# Editing a minibinder against MazF

The target is the bacterial protein MazF (transcriptional modulator of MazE/toxin).

Target sequence: MKEGNIILTPIPQANGEIKNRPALILKEMPKYQAFLVCGISTQLKQYISNFDEIVSPNNDDFESSGLVSQSVIRLSFLTVITRNSIIGSIGAISTERHQRLLNNLSQYLVQSRK

Starting binder sequence: MSFGRGLAFLADLLRNSPAARKNPELREEYVEVAEKYRAGGFKSDDEYQDAVTAILEKIFKLARQ

Predicted starting complex, target first:
């Protein structure tokens, strides 16, 4: 499992159910085979401009991503999972998209309080 | 006529998977999903995603045996 991989893993849904869904590995944590991941959704209304990214069928990395339809990579839907919870890898996003997403998240996290 | 890109990935995974060679029902399930997708038979992208995910889960589970 590598950073930028799209994986299947159990993800809590808004209704409280846990369901196997695509997620993006943003970063490997320093120890314990743990990964910072964010959720991926087909609900395009969940897109947050200047923060999230949409992977569309006409994007160069859609085929390699393993995604089946246009999807939002949701940077506000974060969790840390262990390697043992990962069902498998279905693909990867481009290096350029991965770096943009990390930049967007990190810039948000370091903003002044309030 | 091209399949949806998610179905192309699944077809490649089934072609390259020892699990698919031992489990012909996975190929039948793929054909059903591909035919339904081609006919516009999924009512939402979530339904389509769920159908593809079900096949992937089976492949990954069998690959661990």
């Amino acid at each position: 499992m590598k950073e930028g991989n799209i994986i299947l893993t159990p993800i809590p849904q808004a209704n409280g159910e846990i369901k196997n869904r695509p997620a993006l590995i943003l970063k490997e944590m320093p120890k314990y085979q743990a990964f910072l991941v964010c959720g991926i959704s087909t609900q395009l209304k969940q897109y947050i401009s200047n923060f999230d990214e949409i992977v569309s069928p006409n994007n160069d990395d859609f085929e390699s991503s393993g995604l089946v339809s246009q999807s939002v990579i949701r940077l506000s839907f974060l969790t840390v999972i262990t390697r043992n919870s990962i069902i498998g890898s279905i693909g990867a996003i481009s290096t350029e998209r991965h770096q943009r997403l990390l930049n967007n998240l990190s810039q948000y996290l370091v903003q002044s309080r309030k | 006529m091209s399949f949806g890109r998610g179905l192309a990935f699944l077809a490649d995974l089934l072609r390259n998977s020892p699990a698919a060679r031992k489990n012909p029902e996975l190929r039948e399930e793929y054909v059903e999903v591909a035919e339904k997708y081609r006919a516009g038979g999924f009512k939402s992208d979530d339904e389509y995603q769920d159908a593809v995910t079900a096949i992937l889960e089976k492949i990954f589970k069998l690959a661990r045996q």

Every structure and binding outcome described here is a computational prediction, not a measurement.

Step 1. The starting binder receives D46E and L56Y. Its Asp46 forms a salt bridge with target Arg21 and hydrogen bonds with target Thr42 and Gln43, while its Leu56 rests on target Leu8 and Ile90. The variant is predicted to bind more tightly and becomes the template, the design on which further edits are made. Glu46 pairs with target Lys19 and keeps the bond to Gln43; Tyr56 covers the same residues as the leucine. Longer reach or fuller hydrophobic coverage may help, but the two effects cannot be separated.

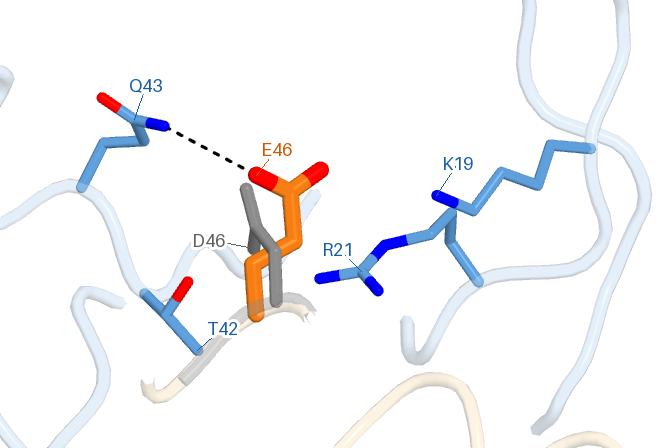
D46E beside target Lys19, Arg21, Thr42 and Gln43, with the old side chain gray, the new one orange and target residues blue. In every panel, a dashed line is a polar contact in that particular model; the description keeps to bonds found in a majority of the models.

Step 2. The edits are V33K, Y48R and V52A. Binder Val33, in helix 3, has no stable target contact, whereas Tyr48 and Val52 in helix 4 both lie against target Val68. Predicted binding is weaker, and the template stands. Arg48 and Ala52 still touch Val68, and Arg48 adds a hydrogen bond to target Ser69. A charged group and a smaller side chain may make poorer surroundings for the nonpolar valine.

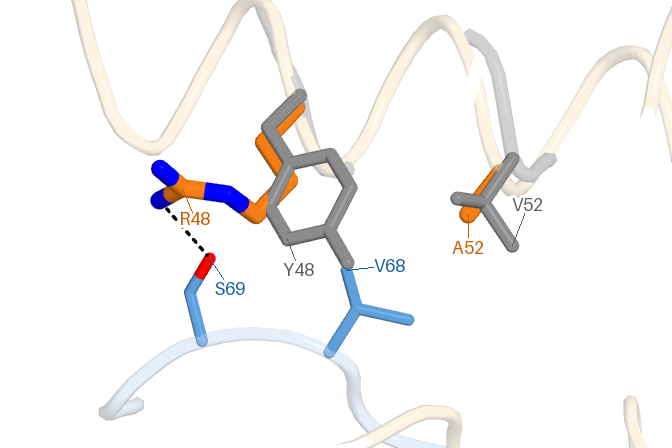
Y48R and V52A beside target Val68 and Ser69.

Step 3. V31I alters a helix 3 residue with no lasting target contact, and D50E lengthens a helix 4 acid that pairs with target Lys19 and Arg21. This design is predicted to bind more weakly and is set aside. Glu50 pairs only with Lys19, and binder Glu46 loses its own bridge to that lysine. Since the charge is unchanged, the extra methylene may misplace the carboxylate.

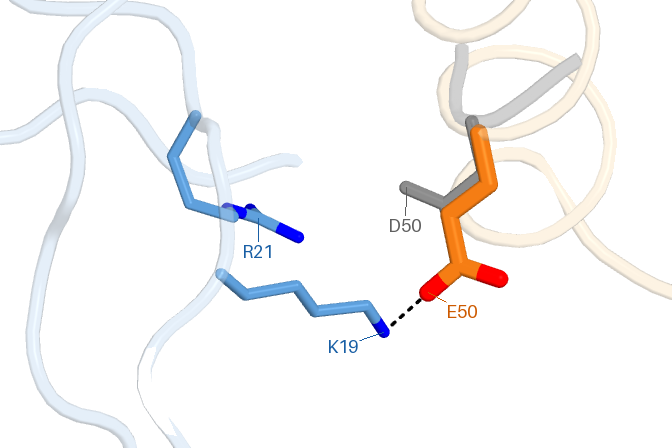
D50E with target Lys19 and Arg21.

Step 4. R5P and D50P replace binder Arg5, which pairs with target Glu63 from helix 1, and binder Asp50, the partner of target Lys19 and Arg21. The variant is predicted to bind far more weakly, and neither edit is kept. No reliable bound arrangement emerges. Proline carries no charge and lacks the backbone amide hydrogen used within a helix, so lost salt bridges and helix distortion are both plausible causes.

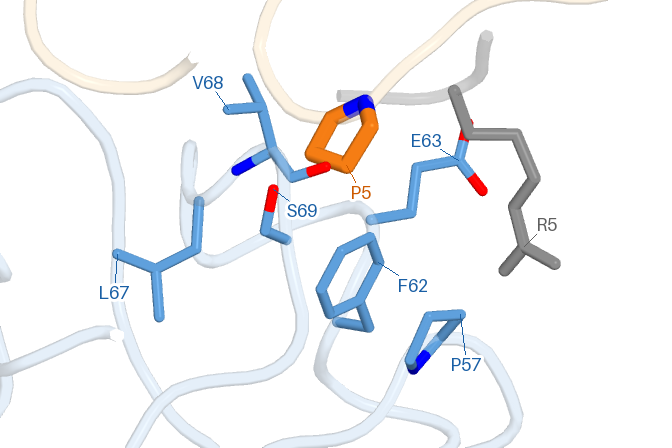
R5P overlaid on the template's pose, near target Pro57, Phe62, Glu63 and Val68.

Step 5. Y48I is combined with F60T. Binder Tyr48 touches target Val68, and binder Phe60 lies across target Ile87, Gly88 and Ile90. Much weaker binding is predicted, leaving the template as it is. The variant cannot be placed on the target with confidence. A small, polar threonine probably covers the hydrophobic patch less well than phenylalanine, although Y48I may also contribute.

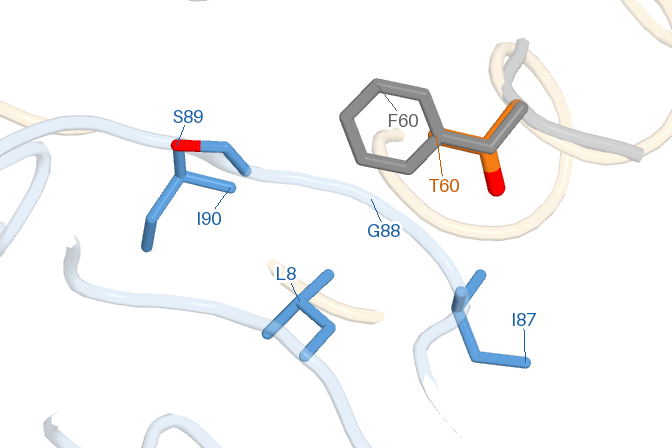
F60T superimposed on the template's pose, with target Leu8, Ile87, Gly88 and Ile90.

Step 6. Q49I and D50E change neighbors in helix 4: Gln49 sits against target Pro22 and Val68, and Asp50 bridges target Lys19 and Arg21. The design is predicted to bind far more weakly and is dropped. Its position is too uncertain to assign contacts. The loss exceeds that of step 3, which also includes D50E, suggesting that a branched, nonpolar residue suits position 49 poorly.

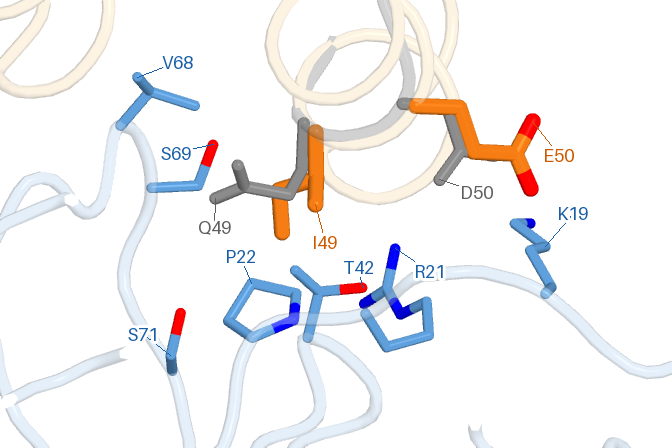
Q49I and D50E laid onto the template's pose, near target Lys19, Arg21, Pro22 and Val68.

Step 7. The single edit T53I replaces a helix 4 threonine that touches target Leu8. Predicted binding tightens, and Ile53 enters the template. The isoleucine reaches target Pro22 as well as Leu8, so exchanging a hydroxyl for more hydrocarbon probably fills this nonpolar site better. The gain comes even though binder Glu46 loses its salt bridge to target Lys19.

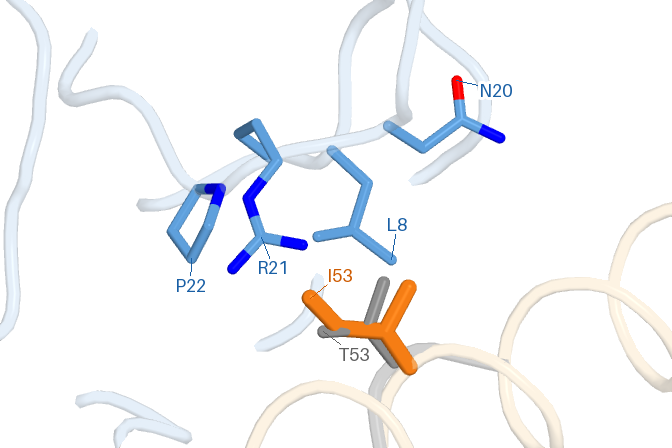
T53I among target Leu8, Asn20, Arg21 and Pro22.

Step 8. Helix 4 receives D50E, V52S and I53V. In this template Asp50 pairs with target Arg21, Val52 touches target Val68, and Ile53 meets target Leu8 and Pro22. The variant is predicted to bind more weakly and is not retained. Ser52 and Val53 keep those partners, but Glu50 pairs with target Lys19 instead, and binder Gln49 shifts from target Val68 to Thr42. The missing Arg21 bridge, as in step 3, or reduced hydrophobic bulk could be responsible.

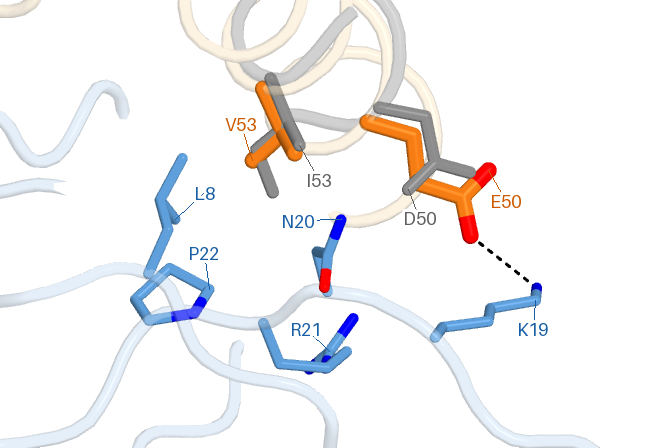
I53V and D50E with target Leu8, Lys19, Arg21 and Pro22.

Step 9. G6M and G41E add side chains to two binder glycines. Gly6, in helix 1, hydrogen bonds through its backbone to target Glu63; Gly41, in a loop, has no regular partner on the target. Weaker binding is predicted, so both glycines stay. Met6 touches target Phe62 and Val68, Glu41 finds no steady partner, and binder Arg5 loses its hydrogen bond to the backbone of target Pro57. The methionine may nudge helix 1 out of place.

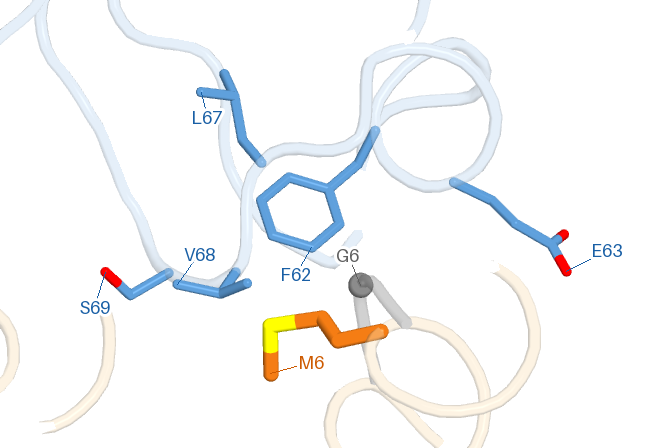
G6M near target Phe62, Glu63 and Val68.

Step 10. G4N falls in the loop before helix 1, and A34G and Y37F fall in helix 3. None of the old residues contacts the target consistently. The design is predicted to bind more tightly, and all three edits pass into the template. Asn4 hydrogen bonds to the backbone of target Val68, binder Leu7 settles against that valine, and binder Arg5 gains a salt bridge to target Glu63. Better seating of helix 1 is a plausible cause, though Gly34 and Phe37, still without steady target contacts, could act through the fold.

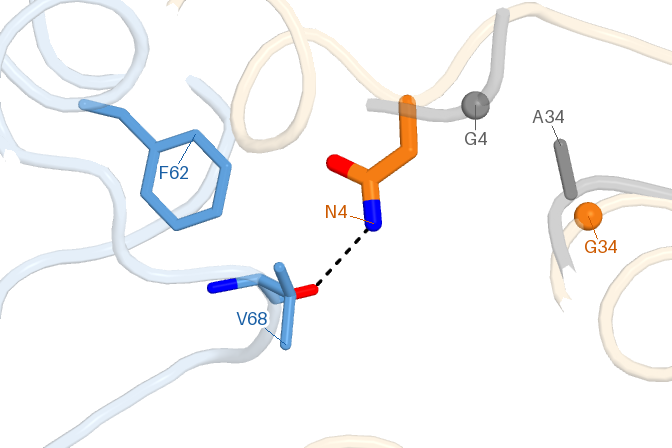
G4N and A34G, with target Phe62 and Val68.

Step 11. G6M is now made alone, at a binder glycine that only grazes target Phe62, Gly66, Leu67 and Val68. Predicted binding is far weaker, and the edit is discarded. Met6 has no stable contact, binder Asn4 and Leu7 let go of target Val68, and binder Arg5 loses its bridge to target Glu63. Glycine probably permits a close approach of helix 1 that a long side chain prevents.

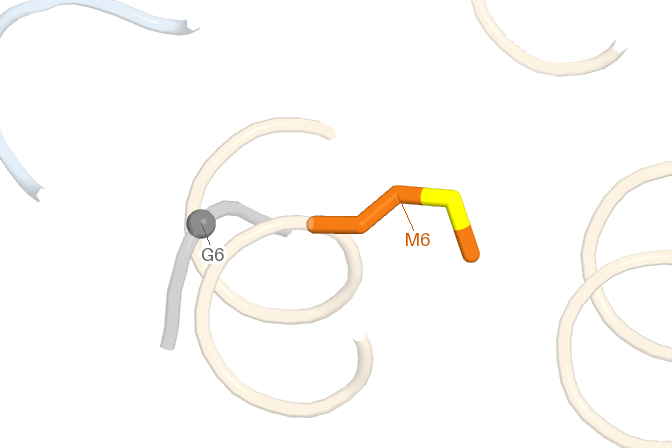
G6M with the template laid onto the variant's pose, where no target residue is near enough to draw.

Step 12. G6M is paired with Y48R. Binder Gly6 lightly brushes target Phe62 and Gly66 through Val68, and binder Tyr48 leans on Val68. The combination is predicted to bind far more weakly, and the template is unchanged. Met6 touches Val68, but Arg48 scarcely reaches target Val68 or Ser69, and binder Asn4, Leu7 and Ala8 all lose contacts. This again suggests displacement of helix 1, with an unknown contribution from the arginine.

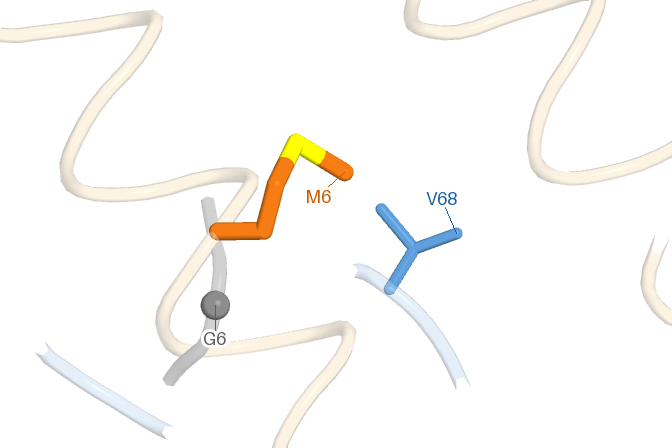
G6M beside target Val68, with the template overlaid on the variant's pose.

Step 13. Y48R alone replaces the binder tyrosine lying against target Val68. The variant is predicted to bind much more weakly, so Tyr48 stays. Arg48 leaves the valine and hydrogen bonds to target Ser69. Binder Asp45 and Gln49 also gain hydrogen bonds, yet Gln49 leaves target Pro22 and binder Glu46 loses its bridge to target Lys19. The long cationic side chain appears to reseat this end of helix 4 at a cost that the new bonds do not repay.

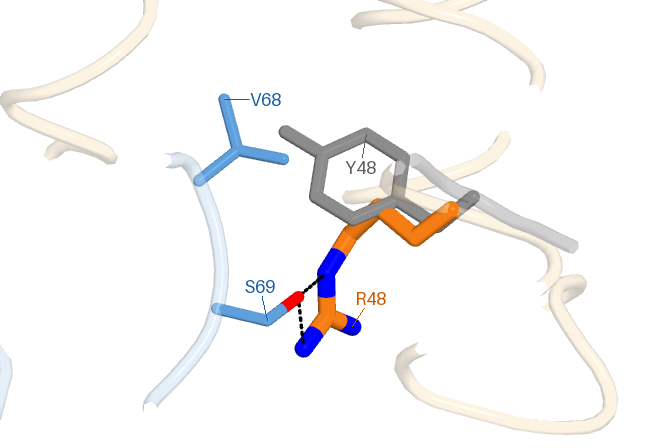
Y48R with target Val68 and Ser69.

Step 14. F9N, Y48R and V52G are made together. Binder Phe9 touches target Ile90 from helix 1, while Tyr48 and Val52 share target Val68. Far weaker binding is predicted, and none is carried forward. Asn9 has no steady contact, Gly52 hardly meets Val68, and Arg48 lies against target Val68 and Ser69. Binder Asn4, Arg5 and Glu46 lose polar interactions. Y48R could account for the result by itself, so the cost of the other edits is unresolved.

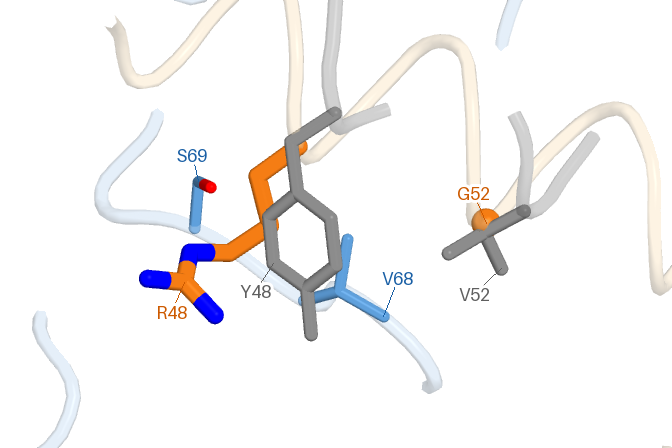
Y48R and V52G near target Val68 and Ser69.

Step 15. A8L enlarges a helix 1 residue touching target Glu63, and Y48G removes the ring that rests on target Val68. The design is predicted to bind about as tightly as the template, which is retained. Leu8 keeps the Glu63 contact, and Gly48 only skims Val68, but binder Phe37 now reaches that valine. Phe37 or Leu8 may compensate for the missing ring. The penalty for Arg48 therefore seems to reflect the arginine itself more than the absence of tyrosine.

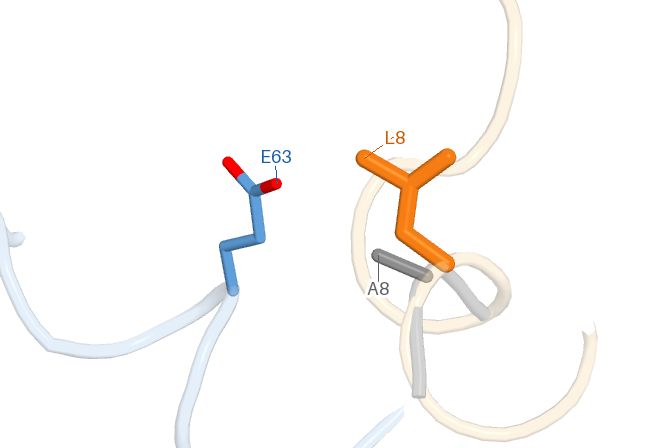
A8L beside target Glu63.

Step 16. The edits are Y48F, Y56I and E57H, all in helix 4. Tyr48 contacts target Val68, Tyr56 covers target Leu8 and Ile90, and Glu57 both touches and hydrogen bonds to target Asn20. Predicted binding weakens greatly, and the template stands. Phe48 and Ile56 keep the same partners, while His57 bonds to Asn20 and touches target Ile87. Binder Ile53 loses target Pro22, however, and binder Leu7 and Ala8 also lose contacts. Altered side-chain shapes may disturb the wider fit, but the contacts do not clearly explain so large a loss.

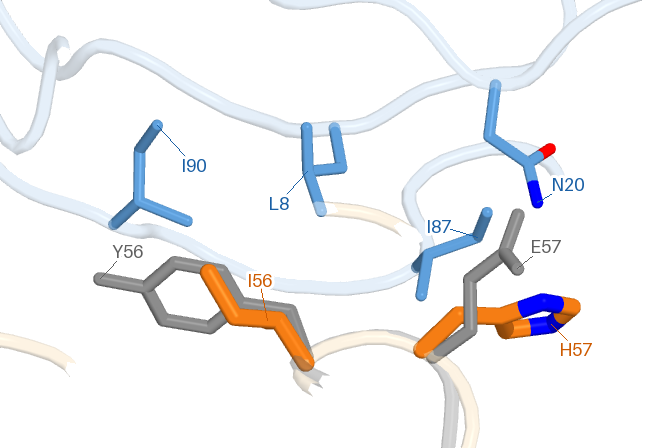
Y56I and E57H among target Leu8, Asn20, Ile87 and Ile90.

Step 17. F3P accompanies G6M. Binder Phe3, in the opening loop, has no persistent target contact, and Gly6 sits just within reach of target Phe62 and Gly66 through Val68. The variant is predicted to bind more weakly and is set aside. Pro3 gains no partner, and Met6 meets target Phe62, but binder Asn4 and Leu7 again lose target Val68, consistent with crowding at position 6.

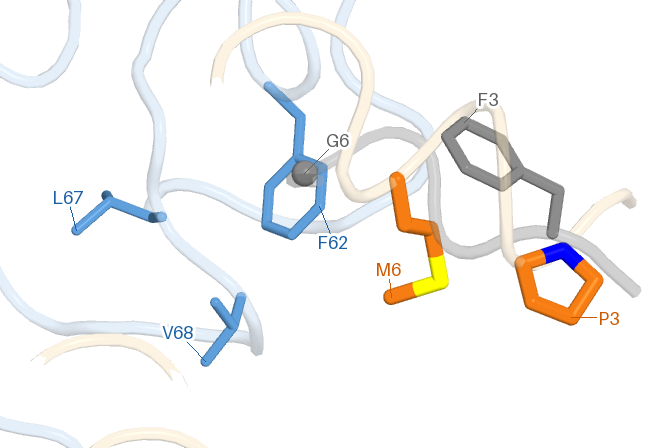
G6M and F3P, with target Phe62, Leu67 and Val68.

Step 18. E46N, Y48F and E57M replace binder residues that respectively pair with target Lys19, rest on target Val68 and hydrogen bond to target Asn20. The prediction is weaker binding, and the edits are not kept. Asn46 hydrogen bonds to target Arg21, Phe48 stays on Val68, and Met57 lies against target Asn20 and Ile87. Binder Leu7, Ala8 and Phe9 lose contacts. Removing two acids beside a basic part of the target may be costly, although no edit is isolated.

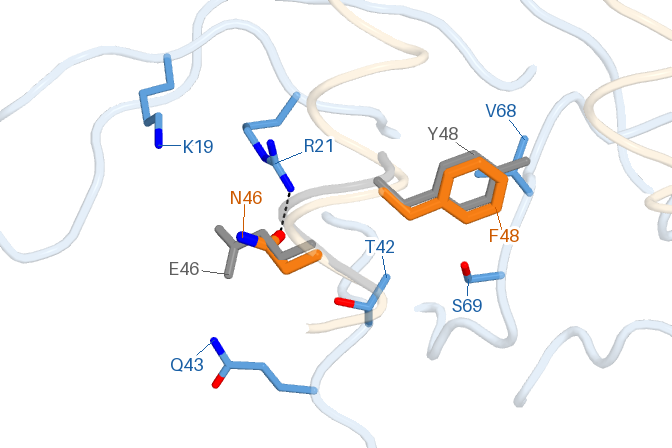
E46N and Y48F near target Lys19, Arg21, Val68 and Ser69.

The best design is the template from step 10, carrying G4N, A34G, Y37F, D46E, T53I and L56Y. It is predicted to bind far more tightly than the starting binder, and its interface is modelled with confidence.

Final binder sequence: MSFNRGLAFLADLLRNSPAARKNPELREEYVEVGEKFRAGGFKSDEEYQDAVIAIYEKIFKLARQ

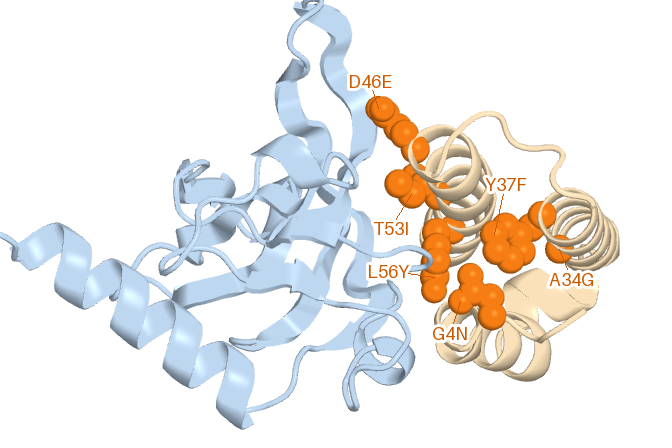
The final complex, with the target pale blue, the binder pale orange and side chains that differ from the start as orange spheres.

Against MazF, the predictions favor a helix that lays nonpolar side chains along the target's hydrophobic surface. Binder Ile53 covers target Leu8 and Pro22, and is the only improvement traced to a single edit. The aromatic binder residues Tyr56 and Phe60 extend this coverage to target Ile90 and Ile87, while binder Tyr48, Gln49 and Val52 gather around target Val68.

The favored polar contacts flank this surface. Binder Glu46 and the shorter Asp50 face the basic pair of target Lys19 and Arg21, binder Glu57 bonds to target Asn20, and binder Arg64 bonds to the backbone of target Ile87. Around helix 1, the predictions favor glycine at binder position 6, which appears to let Asn4 and Leu7 reach target Val68 and Arg5 reach target Glu63.

The clearest things to avoid, according to the predictions, are methionine at binder position 6 and arginine at position 48, even though the ring at 48 can be dispensable. Glutamate at 50, prolines in the contacting helices, isoleucine at 49 and threonine at 60 are also disfavored, though only on the evidence of combined edits.